# Nanobody mutations against DecR

The target is the DNA-binding transcriptional activator DecR from Deinococci.

Target sequence: MDETDRKLLGLLQQNAHTSRAELAQAVGLSPAGVHKRLHKLHTEGYIRRTVGILDRGKLGLDLLCFLKLTFKDNLEAANLPALRRAVEGLPEVLECYTLTGSDDALLKVAVRDHVALRDFLRRFSESQQVVGRVETCIVLEEFKEGTAFPL

Starting nanobody, numbered sequentially along the chain: QVQLVESGGGLVQAGGSLRLSCAASRRLSYLLLMAWFRQAPGKEREFVAKILIYNDKTTYGDSVKGRFTISRDKGKNTVYLQMDSLKPEDTAVYYCAAIGLTYDLDSDPGYDYWGQGTQVTVSS

The predicted pose of the binder on its target:
């Protein structure tokens, strides 16, 4: 990946709708040259997908939470496929990670309100036997949110 | 592991006012919500009011709407129930309750913590 590719990725991280003409002008290539580079960046997986970023508040999803998970009885790496399958089936889960440190895993969850949160926790409990305890951290203020990596 | 302690109960004349307090042993930010319940002799326990800690939204039982106000003090681990226009029918033991943010996934839904209660008696 060269400096031209980095510049294209930087522009696309800010606005995926940047036209090929605008990209070409910014990097000093023909539109055909830009097309070839974009095809390579997609094919090689530097650009995984393009998505719309929605306004959570306008959708009525007023509660954004991070759920700190503790696994039952130190159930080992063999438990991870079950957790993966459970979270893939729960649309409220935006992100799921295993962690170093005192917590075993972390979920990012968006729901309408506290009633929906409790219903989600019940369904999560029913969908897997890996997690025994959840600590819910409700987001009070969102200071910074973004998807752009430094390049 | 949150302890709740009610205070402020007592005897009051009909039409009078009382303010109940519920002190939590930990910061309220460890709770999803706090609520007041009451139980008169020979009756089932009745929901009075609740407050959601994360946004301060309140909900009231029908029998107390317009007369009671639940609130909290951001500087303290305390929730209040201001009771105005009291009636003899409000006579009960008032309980503070809370739902926590730490949850064992195998437990049933319900309130996690309860206080011991404070007596409110409204004389005619």
């Amino acid at each position: 990946m060269d400096e031209t590719d980095r510049k294209l990725l930087g522009l696309l991280q800010q606005n995926a709708h940047t036209s090929r003409a605008e990209l070409a002008q910014a990097v000093g290539l023909s539109p055909a040259g830009v097309h070839k580079r974009l095809h390579k960046l997609h094919t090689e997986g530097y650009i995984r997908r393009t998505v719309g970023i929605l306004d959570r508040g306008k959708l009525g999803l007023d509660l954004l939470c991070f759920l700190k998970l503790t696994f039952k009885d130190n159930l080992e790496a063999a438990n991870l496929p079950a957790l993966r399958r459970a979270v893939e089936g729960l649309p409220e889960v935006l992100e799921c990670y295993t962690l170093t440190g005192s917590d075993d895993a972390l979920l990012k969850v968006a729901v309408r309100d506290h009633v929906a949160l409790r219903d989600f926790l019940r369904r999560f409990s029913e969908s897997q036997q890996v997690v025994g305890r959840v600590e819910t951290c409700i987001v009070l203020e969102e200071f910074k949110e973004g998807t752009a990596f430094p390049l | 592991q949150v302890q709740l302690v009610e205070s402020g109960g007592g005897l009051v004349q009909a039409g009078g006012s009382l303010r109940l307090s519920c002190a939590a042993s930990r910061r309220l930010s460890y709770l999803l919500l706090m609520a007041w319940f009451r139980q008169a002799p020979g009756k089932e326990r009745e929901f009075v009011a609740k407050i959601l800690i994360y946004n301060d939204k309140t909900t009231y039982g029908d029998s107390v709407k317009g007369r009671f106000t639940i609130s909290r003090d951001k500087g303290k681990n305390t929730v209040y129930l201001q009771m105005d226009s009291l009636k003899p029918e409000d006579t009960a033991v008032y309980y503070c309750a809370a739902i926590g943010l730490t949850y064992d996934l195998d437990s049933d839904p319900g309130y996690d913590y309860w206080g011991q209660g404070t007596q409110v008696t409204v004389s005619s």

Every structure and effect described here is computed, and none has been confirmed by experiment.

## P109→L

Does P109→L in the nanobody's CDR3 sacrifice binding strength?

Prediction: No, strength improves.

The proline only grazes target R118, whereas leucine rests against R122 on the same target helix. Arginine has a hydrocarbon stretch below its charged tip, and the longer leucine probably benefits from reaching it. This mutant becomes the parent, the best design so far, on which the next mutation is made and judged.

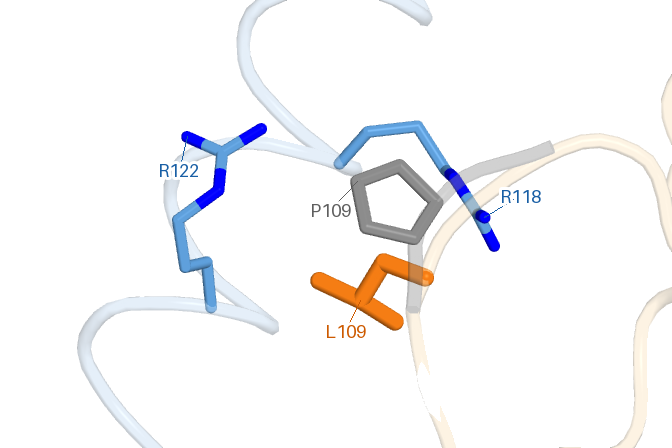
P109→L beside target R118 and R122, with the old side chain gray, the new one orange and target residues blue. The close-ups each come from a single predicted structure, whose polar contacts are dashed; some don't hold up in repeat predictions, and the text doesn't count them.

## I99→Y

Would one anticipate the CDR3 mutant I99→Y to bind less well than the parent?

Prediction: Yes, weaker binding is anticipated.

Isoleucine and tyrosine both lie against target R118, so the contacts do not explain the loss. The compact aliphatic side chain may fit this space better than a large ring. I99 stays.

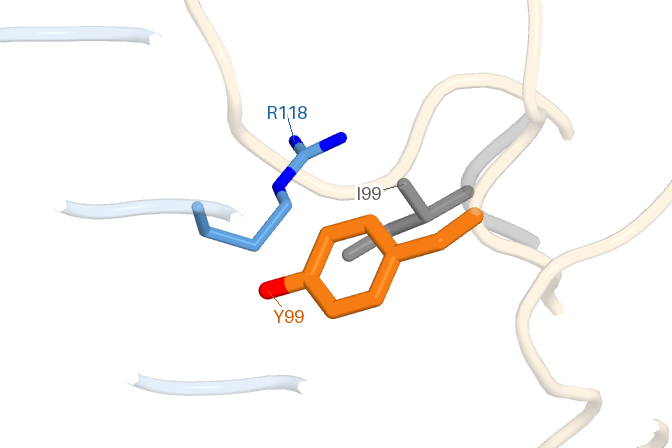
I99→Y beside target R118.

## L52→M

Should we expect L52→M in CDR2 to leave binding intact, or change it?

Prediction: Change it, for the worse.

Methionine keeps leucine's contact with target H114, but nanobody L32 loses its contact with target R118. The flexible, unbranched chain may support this patch less well than leucine, which is retained.

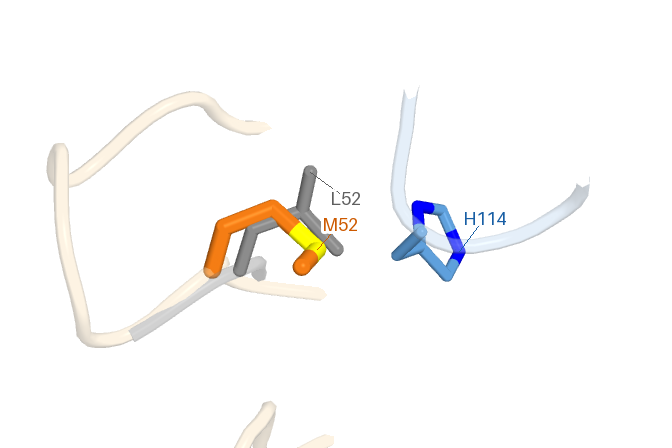
L52→M beside target H114.

## L101→H

How does the CDR3 mutant L101→H compare with the parent?

Prediction: It probably matches the parent.

Leucine leans on target T136, and their backbones share a hydrogen bond. Histidine keeps that bond, adds further hydrogen bonding to T136 and shifts its packing to target I138, while nanobody Y103 gains contact with T136. The new bonds may only repay the cost of taking polar groups out of water. The parent keeps L101.

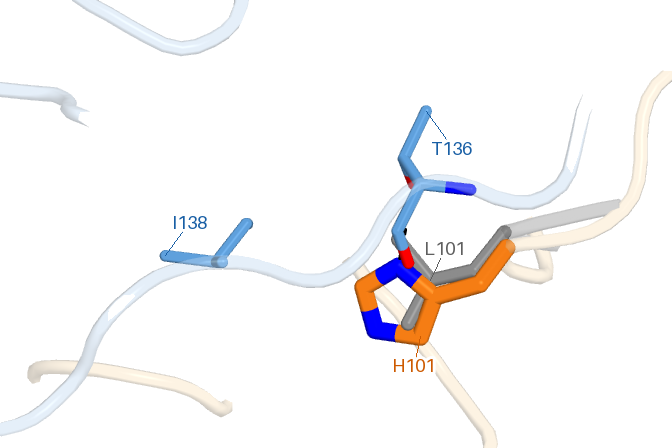
L101→H with target T136 and I138.

## L32→V

Does L32→V in CDR1 cost binding strength?

Prediction: Yes, strength is lost.

Leucine spans target H114 and R118. Valine, one carbon shorter, reaches only H114, which suggests that this position needs enough length to cover both helix residues. L32 stays.

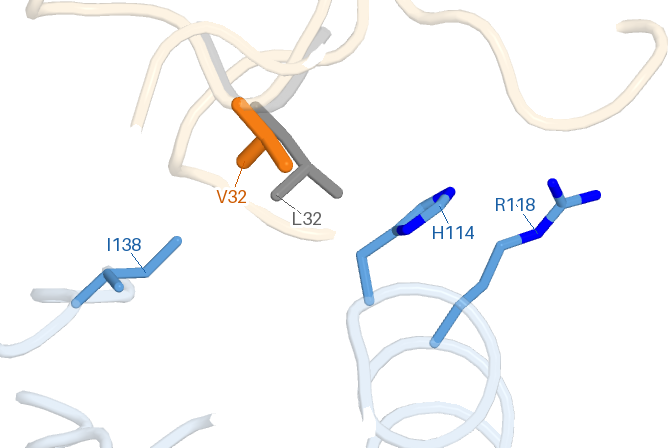
L32→V with target H114, R118 and I138.

## L109→G

Would one anticipate weaker binding from L109→G in CDR3?

Prediction: Yes, the mutant should bind less well than the parent.

Glycine gives up leucine's packing against target R122 and only brushes R118. A salt bridge between nanobody D106 and target K72 also disappears. The earlier gain therefore seems to come from leucine's side chain, more than from removing proline. L109 is kept.

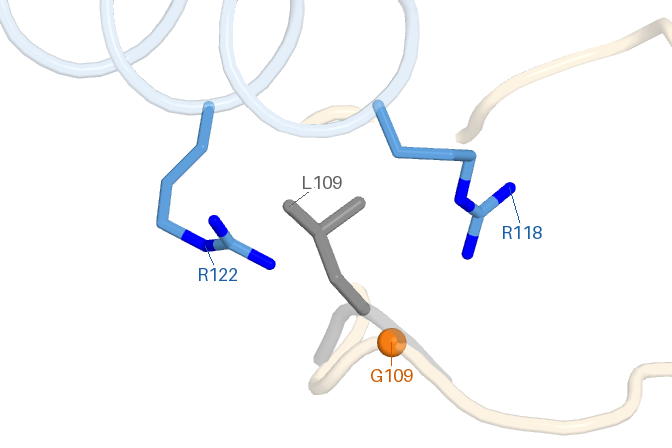
L109→G beside target R118 and R122.

## L109→I

Should we expect L109→I in CDR3 to preserve binding, or alter it?

Prediction: Preserve it.

Isoleucine meets target R122 just as leucine does. Taken with proline and glycine, this suggests that a hydrophobic side chain of this size matters more than where it branches. With no clear gain, L109 remains.

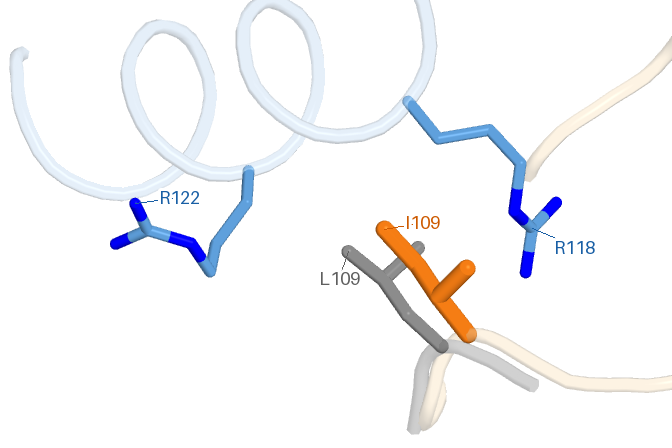
L109→I beside target R118 and R122.

## Y54→V

How does Y54→V in CDR2 fare against the parent?

Prediction: It probably falls far short of the parent.

Tyrosine covers target L63 and I138, a hydrophobic patch on the strands. Valine makes only glancing contact with target I138 and L140, and the backbone of nanobody G110 loses a hydrogen bond to target R118. Valine is hydrophobic but apparently too small to cover the patch. Y54 stays.

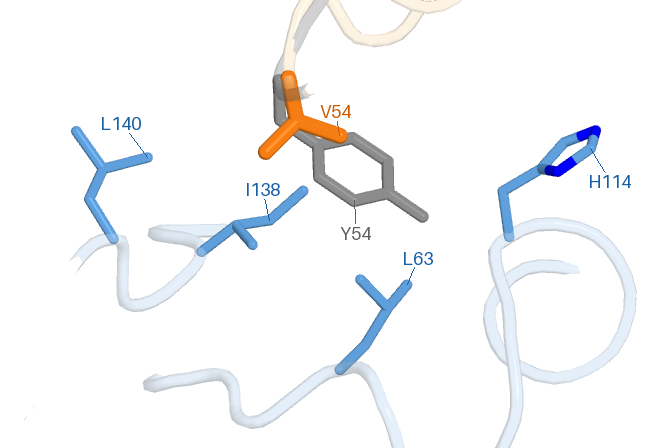
Y54→V with target L63, H114, I138 and L140.

## T102→N

Does T102→N in CDR3 sacrifice binding strength?

Prediction: No, strength is preserved.

Threonine sits against target R133, and asparagine sits against E135 instead. These side chains project from the same face of a target strand, and trading one contact for the other appears to be an even exchange. The parent keeps T102.

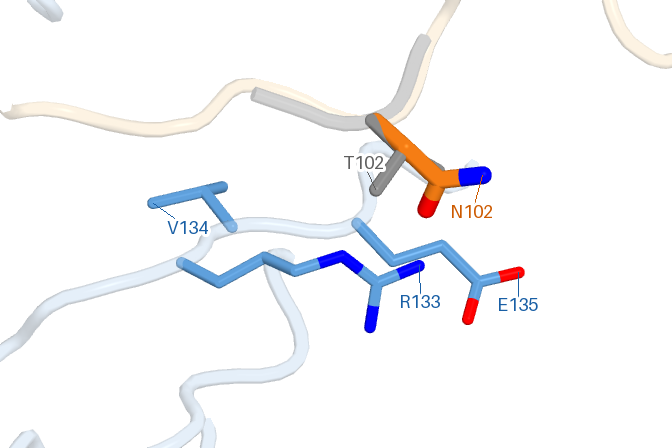
T102→N with target R133, V134 and E135.

## Y54→K

Would one anticipate the CDR2 mutant Y54→K to bind less well than the parent?

Prediction: Yes, much weaker binding is anticipated.

Tyrosine lies across target L63 and I138, but with lysine no reliable placement emerges, so its contacts cannot be described. A flexible, charged chain is plausibly a poor substitute for a ring on this hydrophobic surface. Y54 is retained.

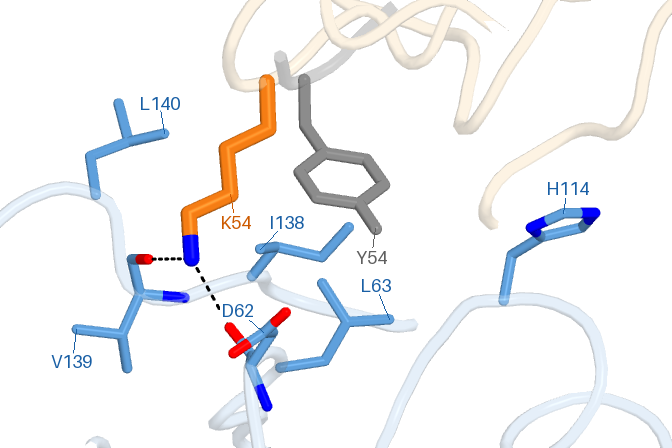
Y54→K with nearby target residues, including L63, I138 and L140.

## D106→G

Should we expect D106→G in CDR3 to leave binding intact, or change it?

Prediction: Change it, for the better.

Aspartate forms a salt bridge with target K72. Glycine gives this up and hydrogen bonds to target S125 through its backbone. Neighboring nanobody L105 loses its own backbone bond to S125 but gains contact with target R133.

Glycine allows backbone angles that other residues resist, so it may let the loop settle more closely, and an exposed salt bridge is often worth little. This mutant, carrying L109 and G106, becomes the parent.

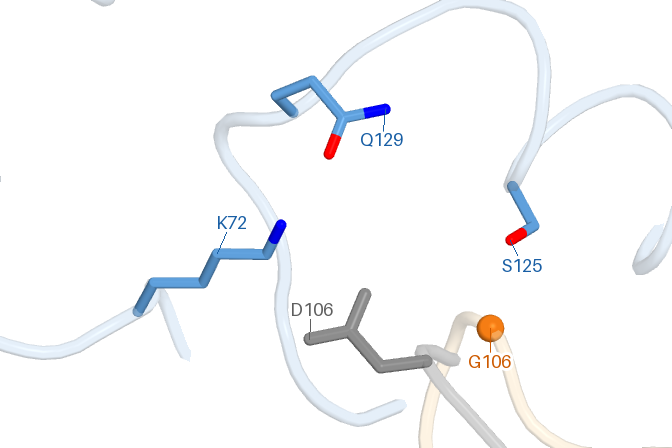
D106→G with target K72, S125 and Q129.

## G100→S

How does G100→S in CDR3 compare with the parent?

Prediction: It probably performs about as well.

Neither glycine nor serine makes a lasting contact with the target. Nanobody L101 picks up contact with target I138, without evident benefit. There seems to be room for a small side chain here, but G100 is kept.

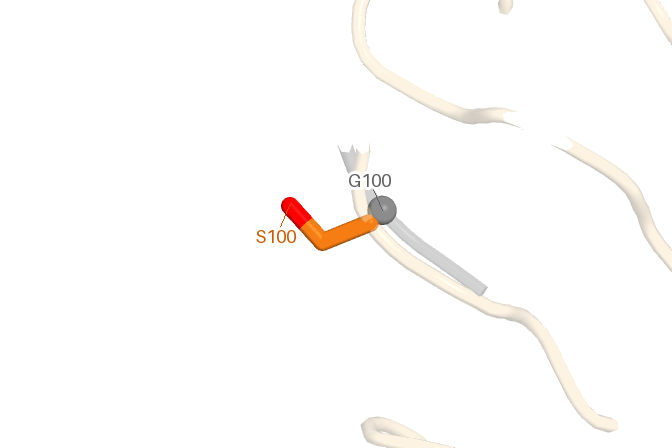
G100→S, with no target residue close enough to draw.

## G110→P

Does G110→P in CDR3 give up binding strength?

Prediction: Yes, binding weakens.

Both residues merely skim target R118, so the contacts offer no explanation. Proline restricts the backbone and has no amide hydrogen, either of which could disturb the loop next to nanobody L109. G110 stays.

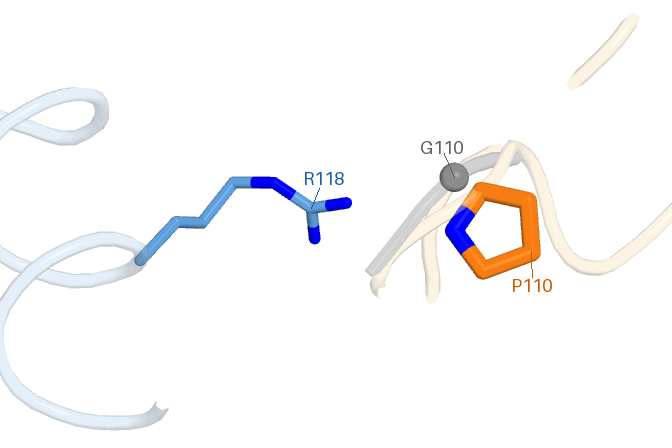
G110→P beside target R118.

## I99→R

Would one anticipate weaker binding from I99→R in CDR3?

Prediction: Yes, this mutant should bind less well than the parent.

Isoleucine offers target R118 a nonpolar surface, whereas arginine puts a second positive charge close to it. Repulsion is a likely contributor. Since uncharged tyrosine also does worse, isoleucine's compact shape probably matters too. I99 remains.

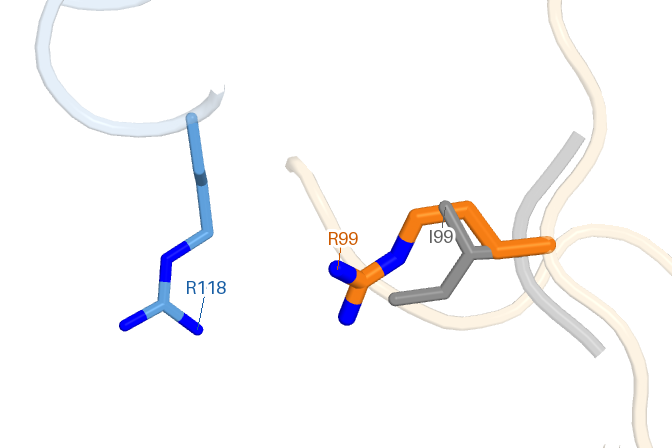
I99→R beside target R118.

## L52→D

Should we expect L52→D in CDR2 to preserve binding, or alter it?

Prediction: Alter it, for the worse.

Aspartate replaces leucine's packing against target H114 with a hydrogen bond. Nanobody L33 also comes into contact with H114, and nanobody Y54 hydrogen bonds to that histidine's backbone. These additions apparently cannot make up for losing leucine and partly burying a charge. With methionine also worse, leucine's particular fit seems important, and L52 stays.

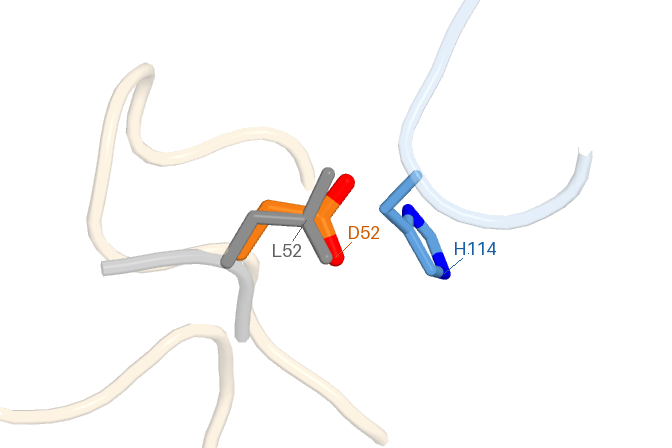
L52→D beside target H114.

## Y54→M

How does the CDR2 mutant Y54→M fare against the parent?

Prediction: It probably underperforms the parent.

Methionine reaches target L63 and I138, as tyrosine does, and the predicted loss is smaller than with valine or lysine. The series suggests that a long hydrophobic chain does part of the job, while a broad, rigid ring does it better. Y54 is kept.

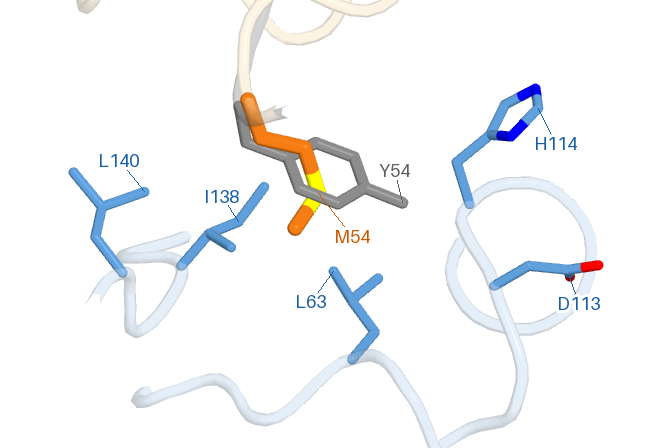
Y54→M with nearby target residues, including L63, H114 and I138.

## D104→G

Does D104→G in CDR3 sacrifice binding strength?

Prediction: Yes, strength is sacrificed.

Aspartate forms a salt bridge with target R133, while glycine has only a faint contact with target G132. The same substitution helps at nanobody position 106, but here no backbone bond appears in return. This charge pair may also steady the loop along the target strand. D104 stays.

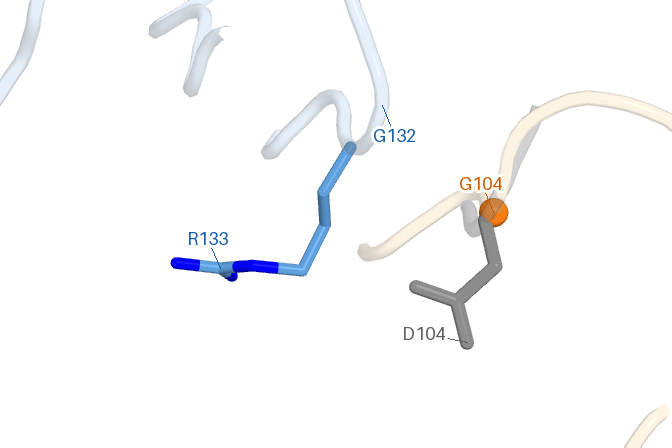
D104→G with target G132 and R133.

## Y30→S

Would one anticipate the CDR1 mutant Y30→S to bind less well than the parent?

Prediction: No, comparable binding is anticipated.

Neither tyrosine nor serine holds a consistent contact with the target, which probably explains why removing a whole ring matters so little. The parent keeps Y30.

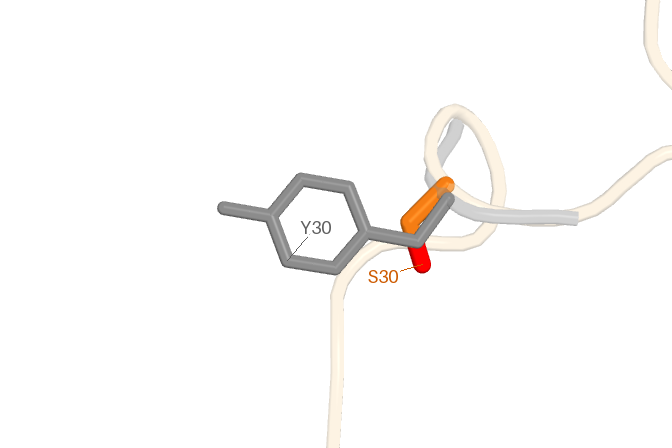
Y30→S, with no target residue close enough to draw.

## The final design

The best design overall carries P109→L and D106→G. It is predicted to bind far better than the starting nanobody, although confidence in its modelled interface is only moderate.

Final sequence: QVQLVESGGGLVQAGGSLRLSCAASRRLSYLLLMAWFRQAPGKEREFVAKILIYNDKTTYGDSVKGRFTISRDKGKNTVYLQMDSLKPEDTAVYYCAAIGLTYDLGSDLGYDYWGQGTQVTVSS

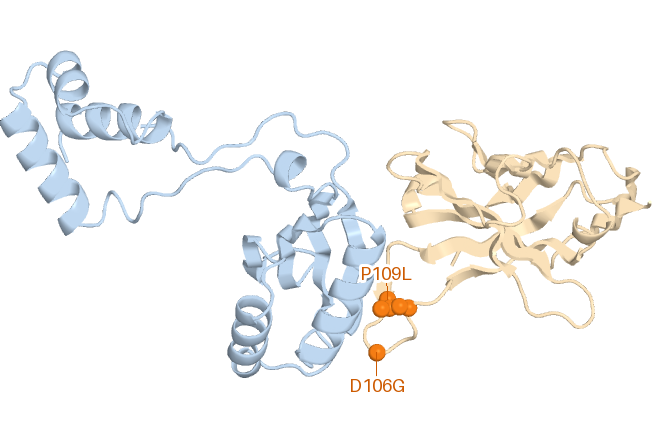
The final complex, with the target pale blue, the nanobody pale orange and the side chains changed from the start as orange spheres.

## What DecR wants from a binder

Along the target helix, the predictions favor aliphatic side chains of the right size: nanobody L32 and L52 at target H114, L32 and I99 at target R118, and leucine or isoleucine at position 109 against target R122. On the hydrophobic patch of target L63 and I138, they favor the ring of nanobody Y54, where substitutions cause the largest predicted losses.

Along the target strand, nanobody L101, Y103 and L105 pair through their backbones with target T136, V134 and G132, respectively. The side chain of Y103 meets target L121, and that of L105 nestles among target F124, S125, V131 and V134. Nanobody K50 also hydrogen bonds to target H114. K50, Y103 and L105 are never mutated, so their importance is inferred from contacts alone.

The predictions also favor nanobody D104 opposite target R133, and glycine at nanobody positions 106 and 110. Positions 30, 100, 101 and 102 each tolerate the one substitution tried. They argue against shortening L32 or L109, a small or charged residue at 54, a bulky or positive one at 99, methionine or aspartate at 52, and proline at 110. An extra hydrogen bond or salt bridge does not by itself improve predicted binding, and hydrophobic fit appears to be the more dependable guide on this surface.